# Tuning a minibinder against a Mitsuokella tail fiber assembly protein

The starting design is a 66-residue, three-helix minibinder docked against a tail fiber assembly protein from Mitsuokella.

Target: MLTFDIKENKVVYQYDAEGVLLKAIVLDATDRAENGDWIYPTRTTPVVPPLSKKGYELIWKNGAWQYRVYVPKPLKTDEQIAKEEYESMQNECINNLNVAMLRNDDKAIASVRQDYADLQEYYGEN

Starting binder: SIQYQPQLIGDGKLSFPNKESFDRFKSAFYQALEAVRDDISDKQYDILKSLMEQLEAKFLKWLAAN

Co-folded model of the target and the binder:
């Protein structure tokens, strides 16, 4: 009898640079090294976060989830959000260009330049 | 009160021989999640929903291949 066995999947919890819980990720066989060890995404832990509680955020620190008094971040304006999205996409284009140049891949270089031009048109030369 | 969360992320074994057994687990998970809805943040609620959605997607992919 064939079965779906959860042991072939692993749940990990991703946190940001400050340790704040972001999301859960289910790993599968493609995330295993040849020796059988899990290859964890950056800033993840298999340790279960406790249930949240009001007034607190969960922070991964010193090998454990800890409660920290939540201090709301200032709300971002639509303009600030758009600017951050544009800058993030610019950085992605720069990274892709660096890879294409290191590979001496003229077709990839041209493709990245087109992506950058499309980005500028979409965001209206902010 | 969410007893299924530790089973999903710990050393607990979850094994589903057919769609009926997975659907029973899925139903119990969502019932437990809604039972604590007011006790957890919107963020954690969304994280737990996303977790079950990811597990279901992998189960259905396995089911289609077998």
């Amino acid at each position: 009898m064939l079965t779906f066995d959860i042991k072939e999947n692993k749940v990990v919890y991703q946190y940001d640079a400050e340790g704040v819980l972001l999301k859960a990720i289910v790993l599968d066989a493609t995330d295993r090294a040849e020796n059988g060890d899990w290859i964890y995404p950056t800033r993840t832990t298999p340790v279960v976060p406790p249930l949240s509680k009001k007034g607190y955020e969960l922070i991964w620190k010193n090998g454990a989830w800890q409660y920290r008094v939540y201090v709301p971040k200032p709300l971002k304006t639509d303009e600030q959000i758009a600017k951050e999205e544009y800058e993030s996409m610019q950085n992605e284009c720069i990274n892709n260009l660096n890879v294409a140049m290191l590979r001496n891949d003229d077709k990839a270089i041209a493709s990245v330049r087109q992506d950058y031009a499309d980005l500028q048109e979409y965001y209206g030369e902010n | 009160s969410i007893q299924y969360q530790p089973q999903l992320i710990g050393d607990g074994k979850l094994s589903f021989p057919n769609k009926e057994s997975f659907d029973r687990f899925k139903s119990a998970f969502y019932q437990a999640l809604e039972a604590v809805r007011d006790d957890i943040s919107d963020k954690q609620y969304d994280i737990l929903k996303s977790l079950m959605e990811q597990l279901e997607a992998k189960f259905l992919k396995w089911l289609a291949a077998n």

Helix 3 lies across the target's strands, from Q44 beside target L51 and S52 to W62 against target L2, T3 and F4. Alongside it, loop residues L14 and F16 pair backbone to backbone with target I6 and F4. Residues belong to the binder unless marked as the target's.

Every structure and outcome here reflects a computed view of the interface, not a lab measurement. Each round mutates the reference, meaning the best design so far, and only improvements carry forward.

## Round 1: Q54→N

The predicted binding call for Q54→N is much weaker than the reference. Q54, on helix 3, hydrogen-bonds to the backbone of target A24 and V26. Asparagine carries the same amide one carbon shorter and probably cannot reach, though the variant gives no reliable pose to check.

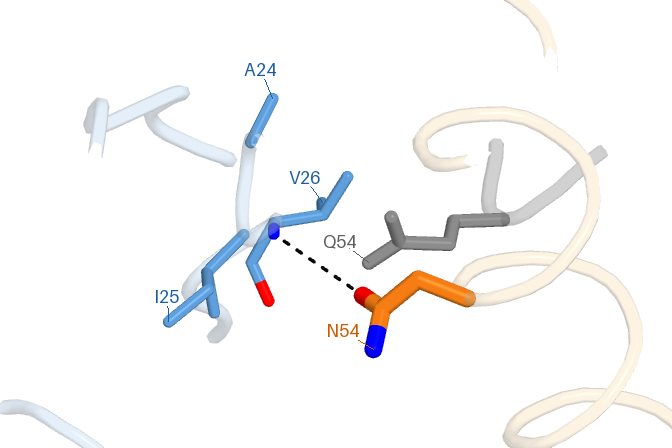
Q54→N near target A24, I25 and V26, with the old side chain gray, the new one orange and target residues blue. These views use one predicted model apiece and draw its polar contacts as dashes; the text goes by what most predictions agree on, which may be fewer bonds.

## Round 2: P17→S

For the P17→S variant, modelled binding comes out about level with the reference. The loop proline only grazes the target's first three residues. Serine settles against target M1, while nonpolar contacts elsewhere are both gained and lost.

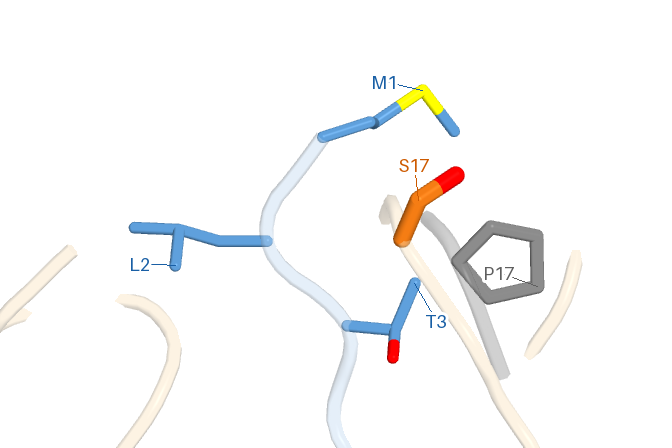
P17→S beside target M1, L2 and T3.

## Round 3: I47→R

For binding, I47→R is predicted to be very harmful. I47, on helix 3, rests against target L21, L22 and K23. The variant cannot be placed with confidence, plausibly because a long, charged side chain suits this largely nonpolar contact poorly.

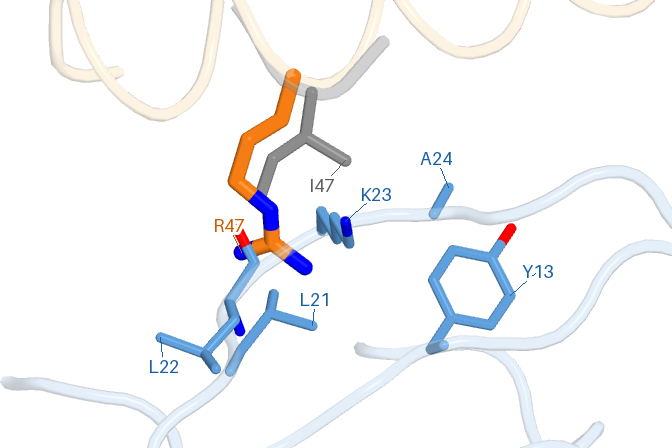
I47→R laid onto the earlier pose, near target Y13 and L21 through A24.

## Round 4: L55→I

With L55→I, the binder is expected to bind more readily, and this becomes the reference. The contacts do not explain the gain: this helix 3 position eases away from target V26, and I9 loses target V11.

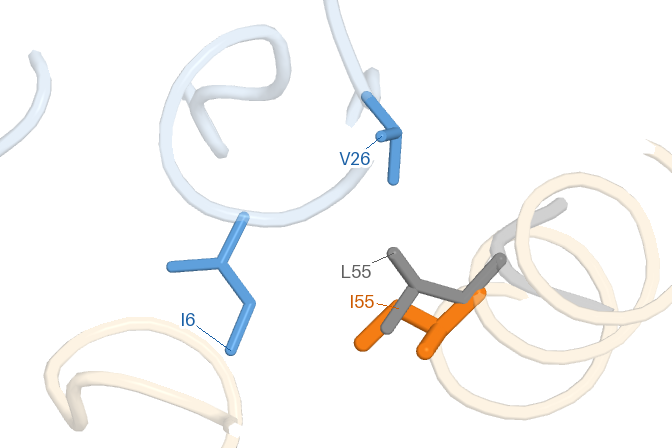
L55→I near target I6 and V26.

## Round 5: D11→E + L14→R + Q44→S + F59→N

The call on D11→E + L14→R + Q44→S + F59→N is sharply weakened predicted binding, with no dependable pose. In the reference, L14 covers target I6 and Q44 hydrogen-bonds to target P50 and S52, while D11 and F59 make little contact. Serine may be too short and arginine too polar, but neither is tested alone.

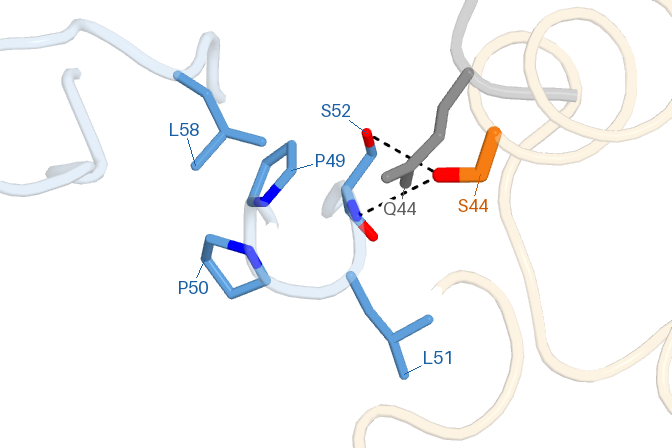
Q44→S near target P49, P50, L51 and S52.

## Round 6: P6→L

The P6→L variant shows a gain in computed binding and takes over as the reference. Proline has no consistent target contact, whereas leucine reaches target V48. I2 and Q3 also meet target L51 as Q7 leaves it. Leucine probably helps by adding nonpolar surface and letting helix 1 sit differently.

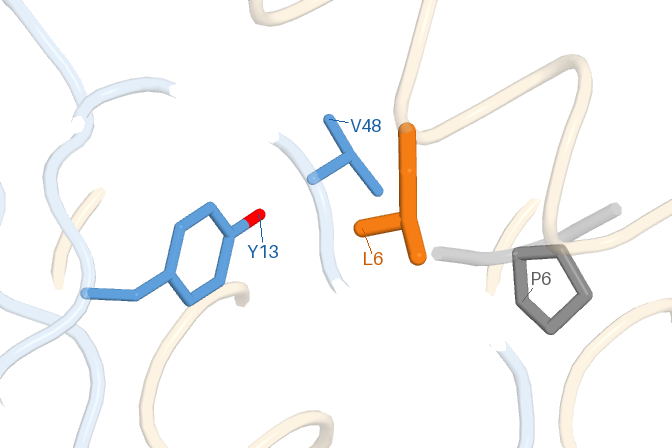
P6→L near target Y13 and V48, with the old binder laid onto the new pose.

## Round 7: W62→Y

For predicted binding, W62→Y is largely inconsequential. Tyrosine covers target L2, T3 and F4 as tryptophan does, and adds a hydrogen bond to the backbone of target T3. Either ring seems adequate at this end of helix 3.

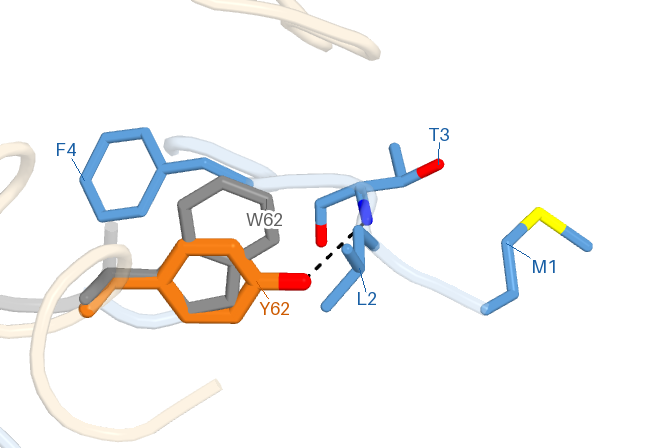
W62→Y beside target L2, T3 and F4.

## Round 8: P17→V

Carrying P17→V, the binder is expected to bind much as before. Valine lies against target M1 and T3, but as with serine, closer contact with the target's N-terminus appears to buy little.

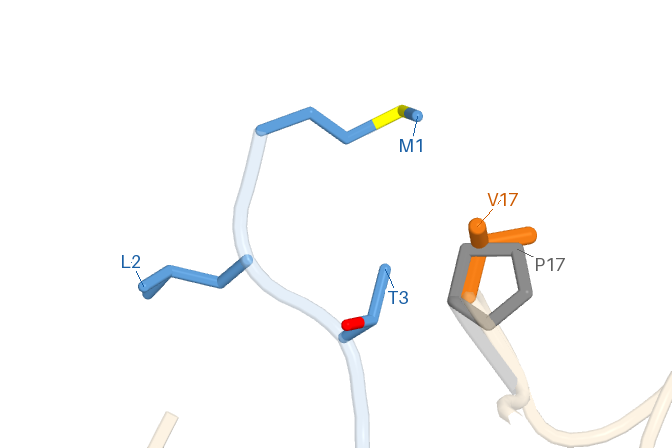
P17→V beside target M1, L2 and T3.

## Round 9: G10→A + Y30→N + D39→E + L48→F

Predicted binding for G10→A + Y30→N + D39→E + L48→F is improved, and all four join the reference. F48, on helix 3, reaches target P49, where leucine had no stable contact. A10 brushes target V48, E39 skims target L51 through K53, and N30 stays clear. Aromatic rings pack well on proline, making F48 a plausible contributor, but the credit belongs to the set.

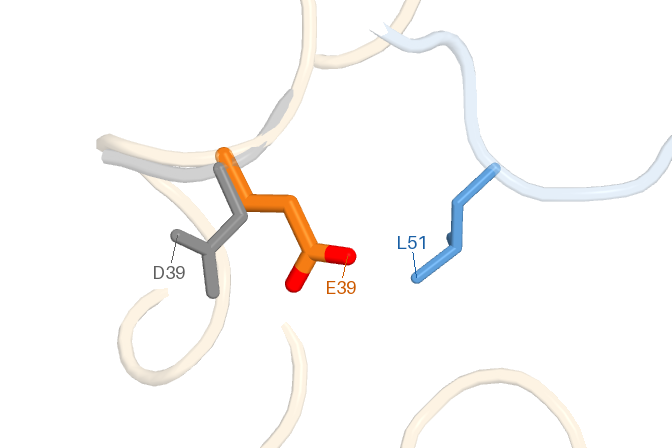
D39→E near target L51.

## Round 10: L14→V + K43→V + I55→F + W62→D

For L14→V + K43→V + I55→F + W62→D, the result is a large loss in modelled binding. V14 keeps its pairing with target I6, and F55 gains packing on target F4, I6, V11 and V26. However, V43 lacks lysine's hydrogen bond to the backbone of target L21, and D62 gives up target L2 and T3. Those losses may dominate, or F55 may crowd the interface.

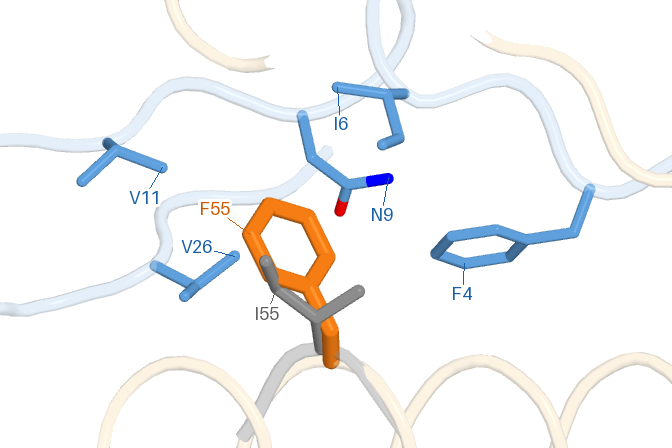
I55→F among target F4, I6, N9, V11 and V26.

## Round 11: N30→L

N30→L makes little difference to predicted binding. Neither side chain at this helix 2 position engages the target, which probably explains the tolerance.

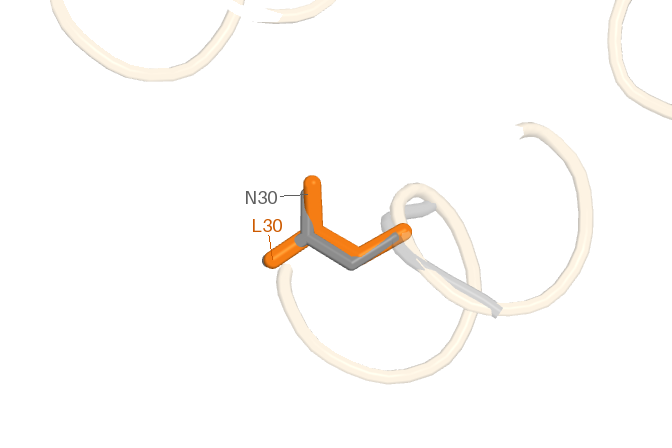
N30→L, with no target residue close enough to draw.

## Round 12: L14→D + F16→K + I55→L + F59→Y

With L14→D + F16→K + I55→L + F59→Y, the binder is expected to bind far less readily. The loop loses its backbone pairing and packing with target I6 and F4, and D14 instead hydrogen-bonds to target D5. On helix 3, L55 picks up target F4 as Y59 leaves it. Putting charges on a nonpolar patch is the likely problem, though that is not isolated.

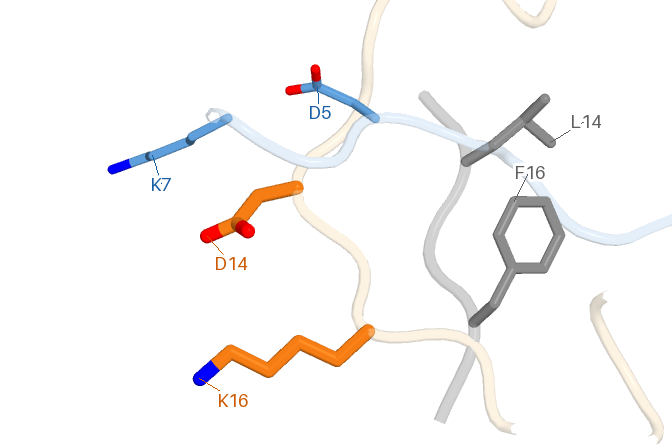
L14→D + F16→K near target D5 and K7, with the old binder laid onto the new pose.

## Round 13: G12→I + F16→W + E39→Y + W62→T

The computed call for G12→I + F16→W + E39→Y + W62→T is much weaker binding. W16 still touches target F4 but loses the backbone pairing and its contact with target I6. T62 retains only target L2, while positions 12 and 39 stay marginal. Together, the mutations seem to loosen the hold on the target's N-terminal segment.

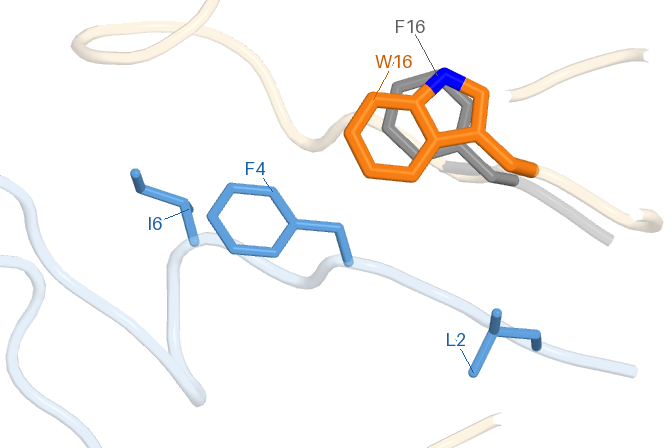
F16→W near target L2, F4 and I6.

## Round 14: I47→T + Q54→A + K58→P + W62→F

The I47→T + Q54→A + K58→P + W62→F variant takes a heavy loss in predicted binding. T47 and F62 both stay in contact. A54 cannot hydrogen-bond to target A24 and V26, and P58 forfeits the salt bridge with target D28. Proline may also distort helix 3, since it lacks a backbone NH.

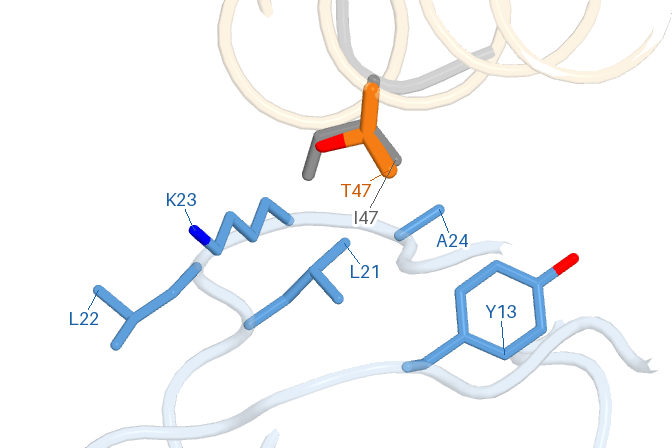
I47→T near target Y13 and L21 through A24.

## Round 15: F16→I

For binding, F16→I is predicted to be harmful. Isoleucine preserves the backbone pairing and packing with target F4 but no longer reaches target I6. The phenyl ring apparently spans the two better.

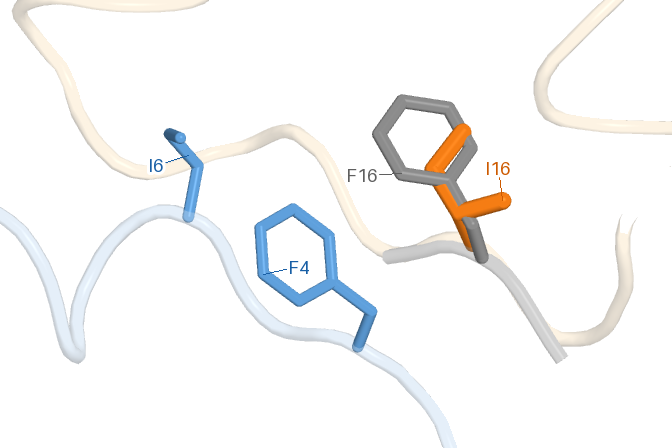
F16→I beside target F4 and I6.

## Round 16: Q5→F

Given Q5→F, the binder is expected to bind about as well as before. Neither residue at this helix 1 position makes lasting target contact, so the ring presumably has nothing to cover.

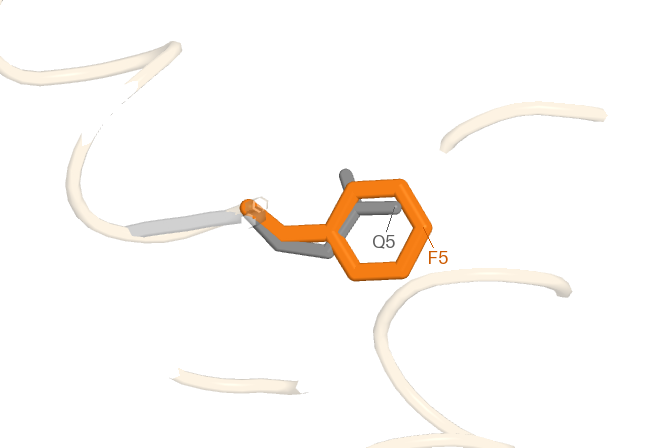
Q5→F, with no target residue near enough to show.

## Round 17: Q5→S + D11→E + S27→K + S41→P

Modelled binding for Q5→S + D11→E + S27→K + S41→P is essentially unchanged. The first three sit off the interface. In the loop before helix 3, P41 trades hydrogen bonding to target S52 for packing on target S52 and K53, and Q44 also loses a bond to that serine. The new packing may offset those losses.

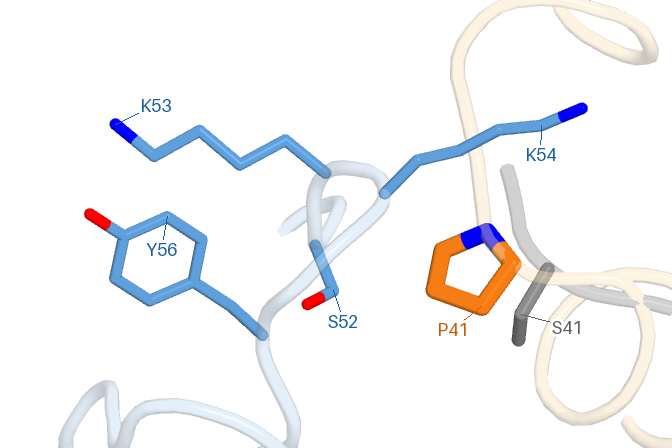
S41→P near target S52, K53, K54 and Y56.

## Round 18: Q3→E + Q54→A + K58→P + W62→F

For Q3→E + Q54→A + K58→P + W62→F, computed binding falls far below the reference. E3 keeps its contact with target L51, but the hydrogen bonds to target A24 and V26 and the salt bridge to target D28 disappear again. The three mutations shared with round 14 look responsible as a group, so that earlier loss says little about I47→T.

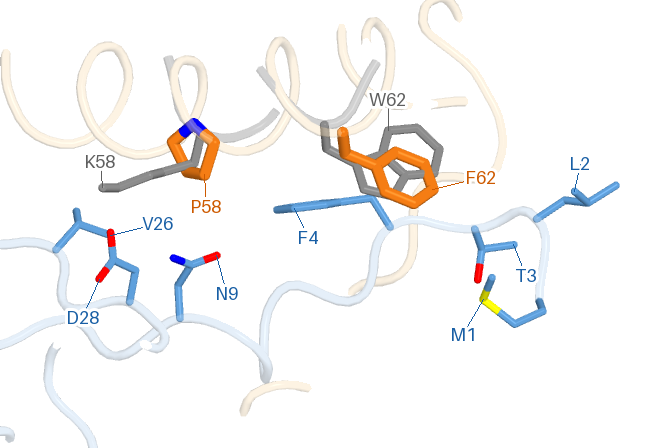
K58→P + W62→F near target L2, T3, F4, N9, V26 and D28.

## The final design

The best design is the round 9 variant, carrying P6→L + G10→A + Y30→N + D39→E + L48→F + L55→I. Its predicted binding is far better than the starting design's, and its interface is modelled with confidence.

Final binder: SIQYQLQLIADGKLSFPNKESFDRFKSAFNQALEAVRDEISDKQYDIFKSLMEQIEAKFLKWLAAN

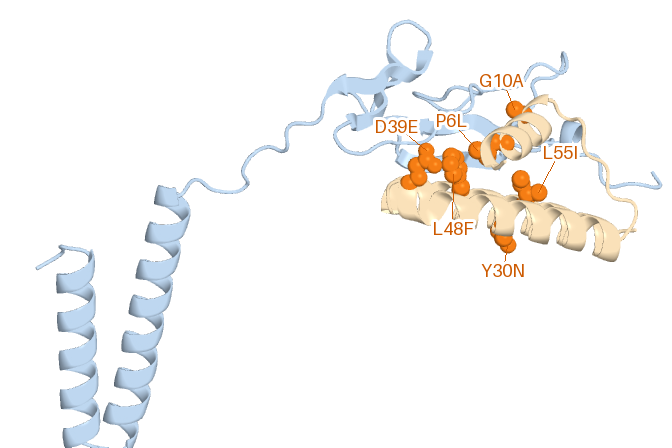
The final complex, with the target pale blue, the binder pale orange and side chains that differ from the start as orange spheres.

## What this target wants

Along the target's strands, the predictions favor a helix with nonpolar I47 against target L21 through K23, glutamine at 54 to reach the backbone of target A24 and V26, and isoleucine over leucine at 55. K58, which pairs with target D28, looks worth keeping, although it only changes in combinations.

At the target's N-terminal segment, they favor a backbone-paired loop with nonpolar L14 and F16, plus tryptophan or tyrosine at 62. Around target V48 through S52, they favor leucine at 6 and, less certainly, an aromatic at 48 and hydrogen-bonding glutamine at 44.

They argue against shortening Q54, putting arginine at 47 or swapping F16 for isoleucine. Combinations that charge positions 14 and 16, put a small polar residue at 62 or place proline at 58 also fare badly. Positions 5, 17 and 30 tolerate the substitutions tried but offer no predicted gain when changed alone.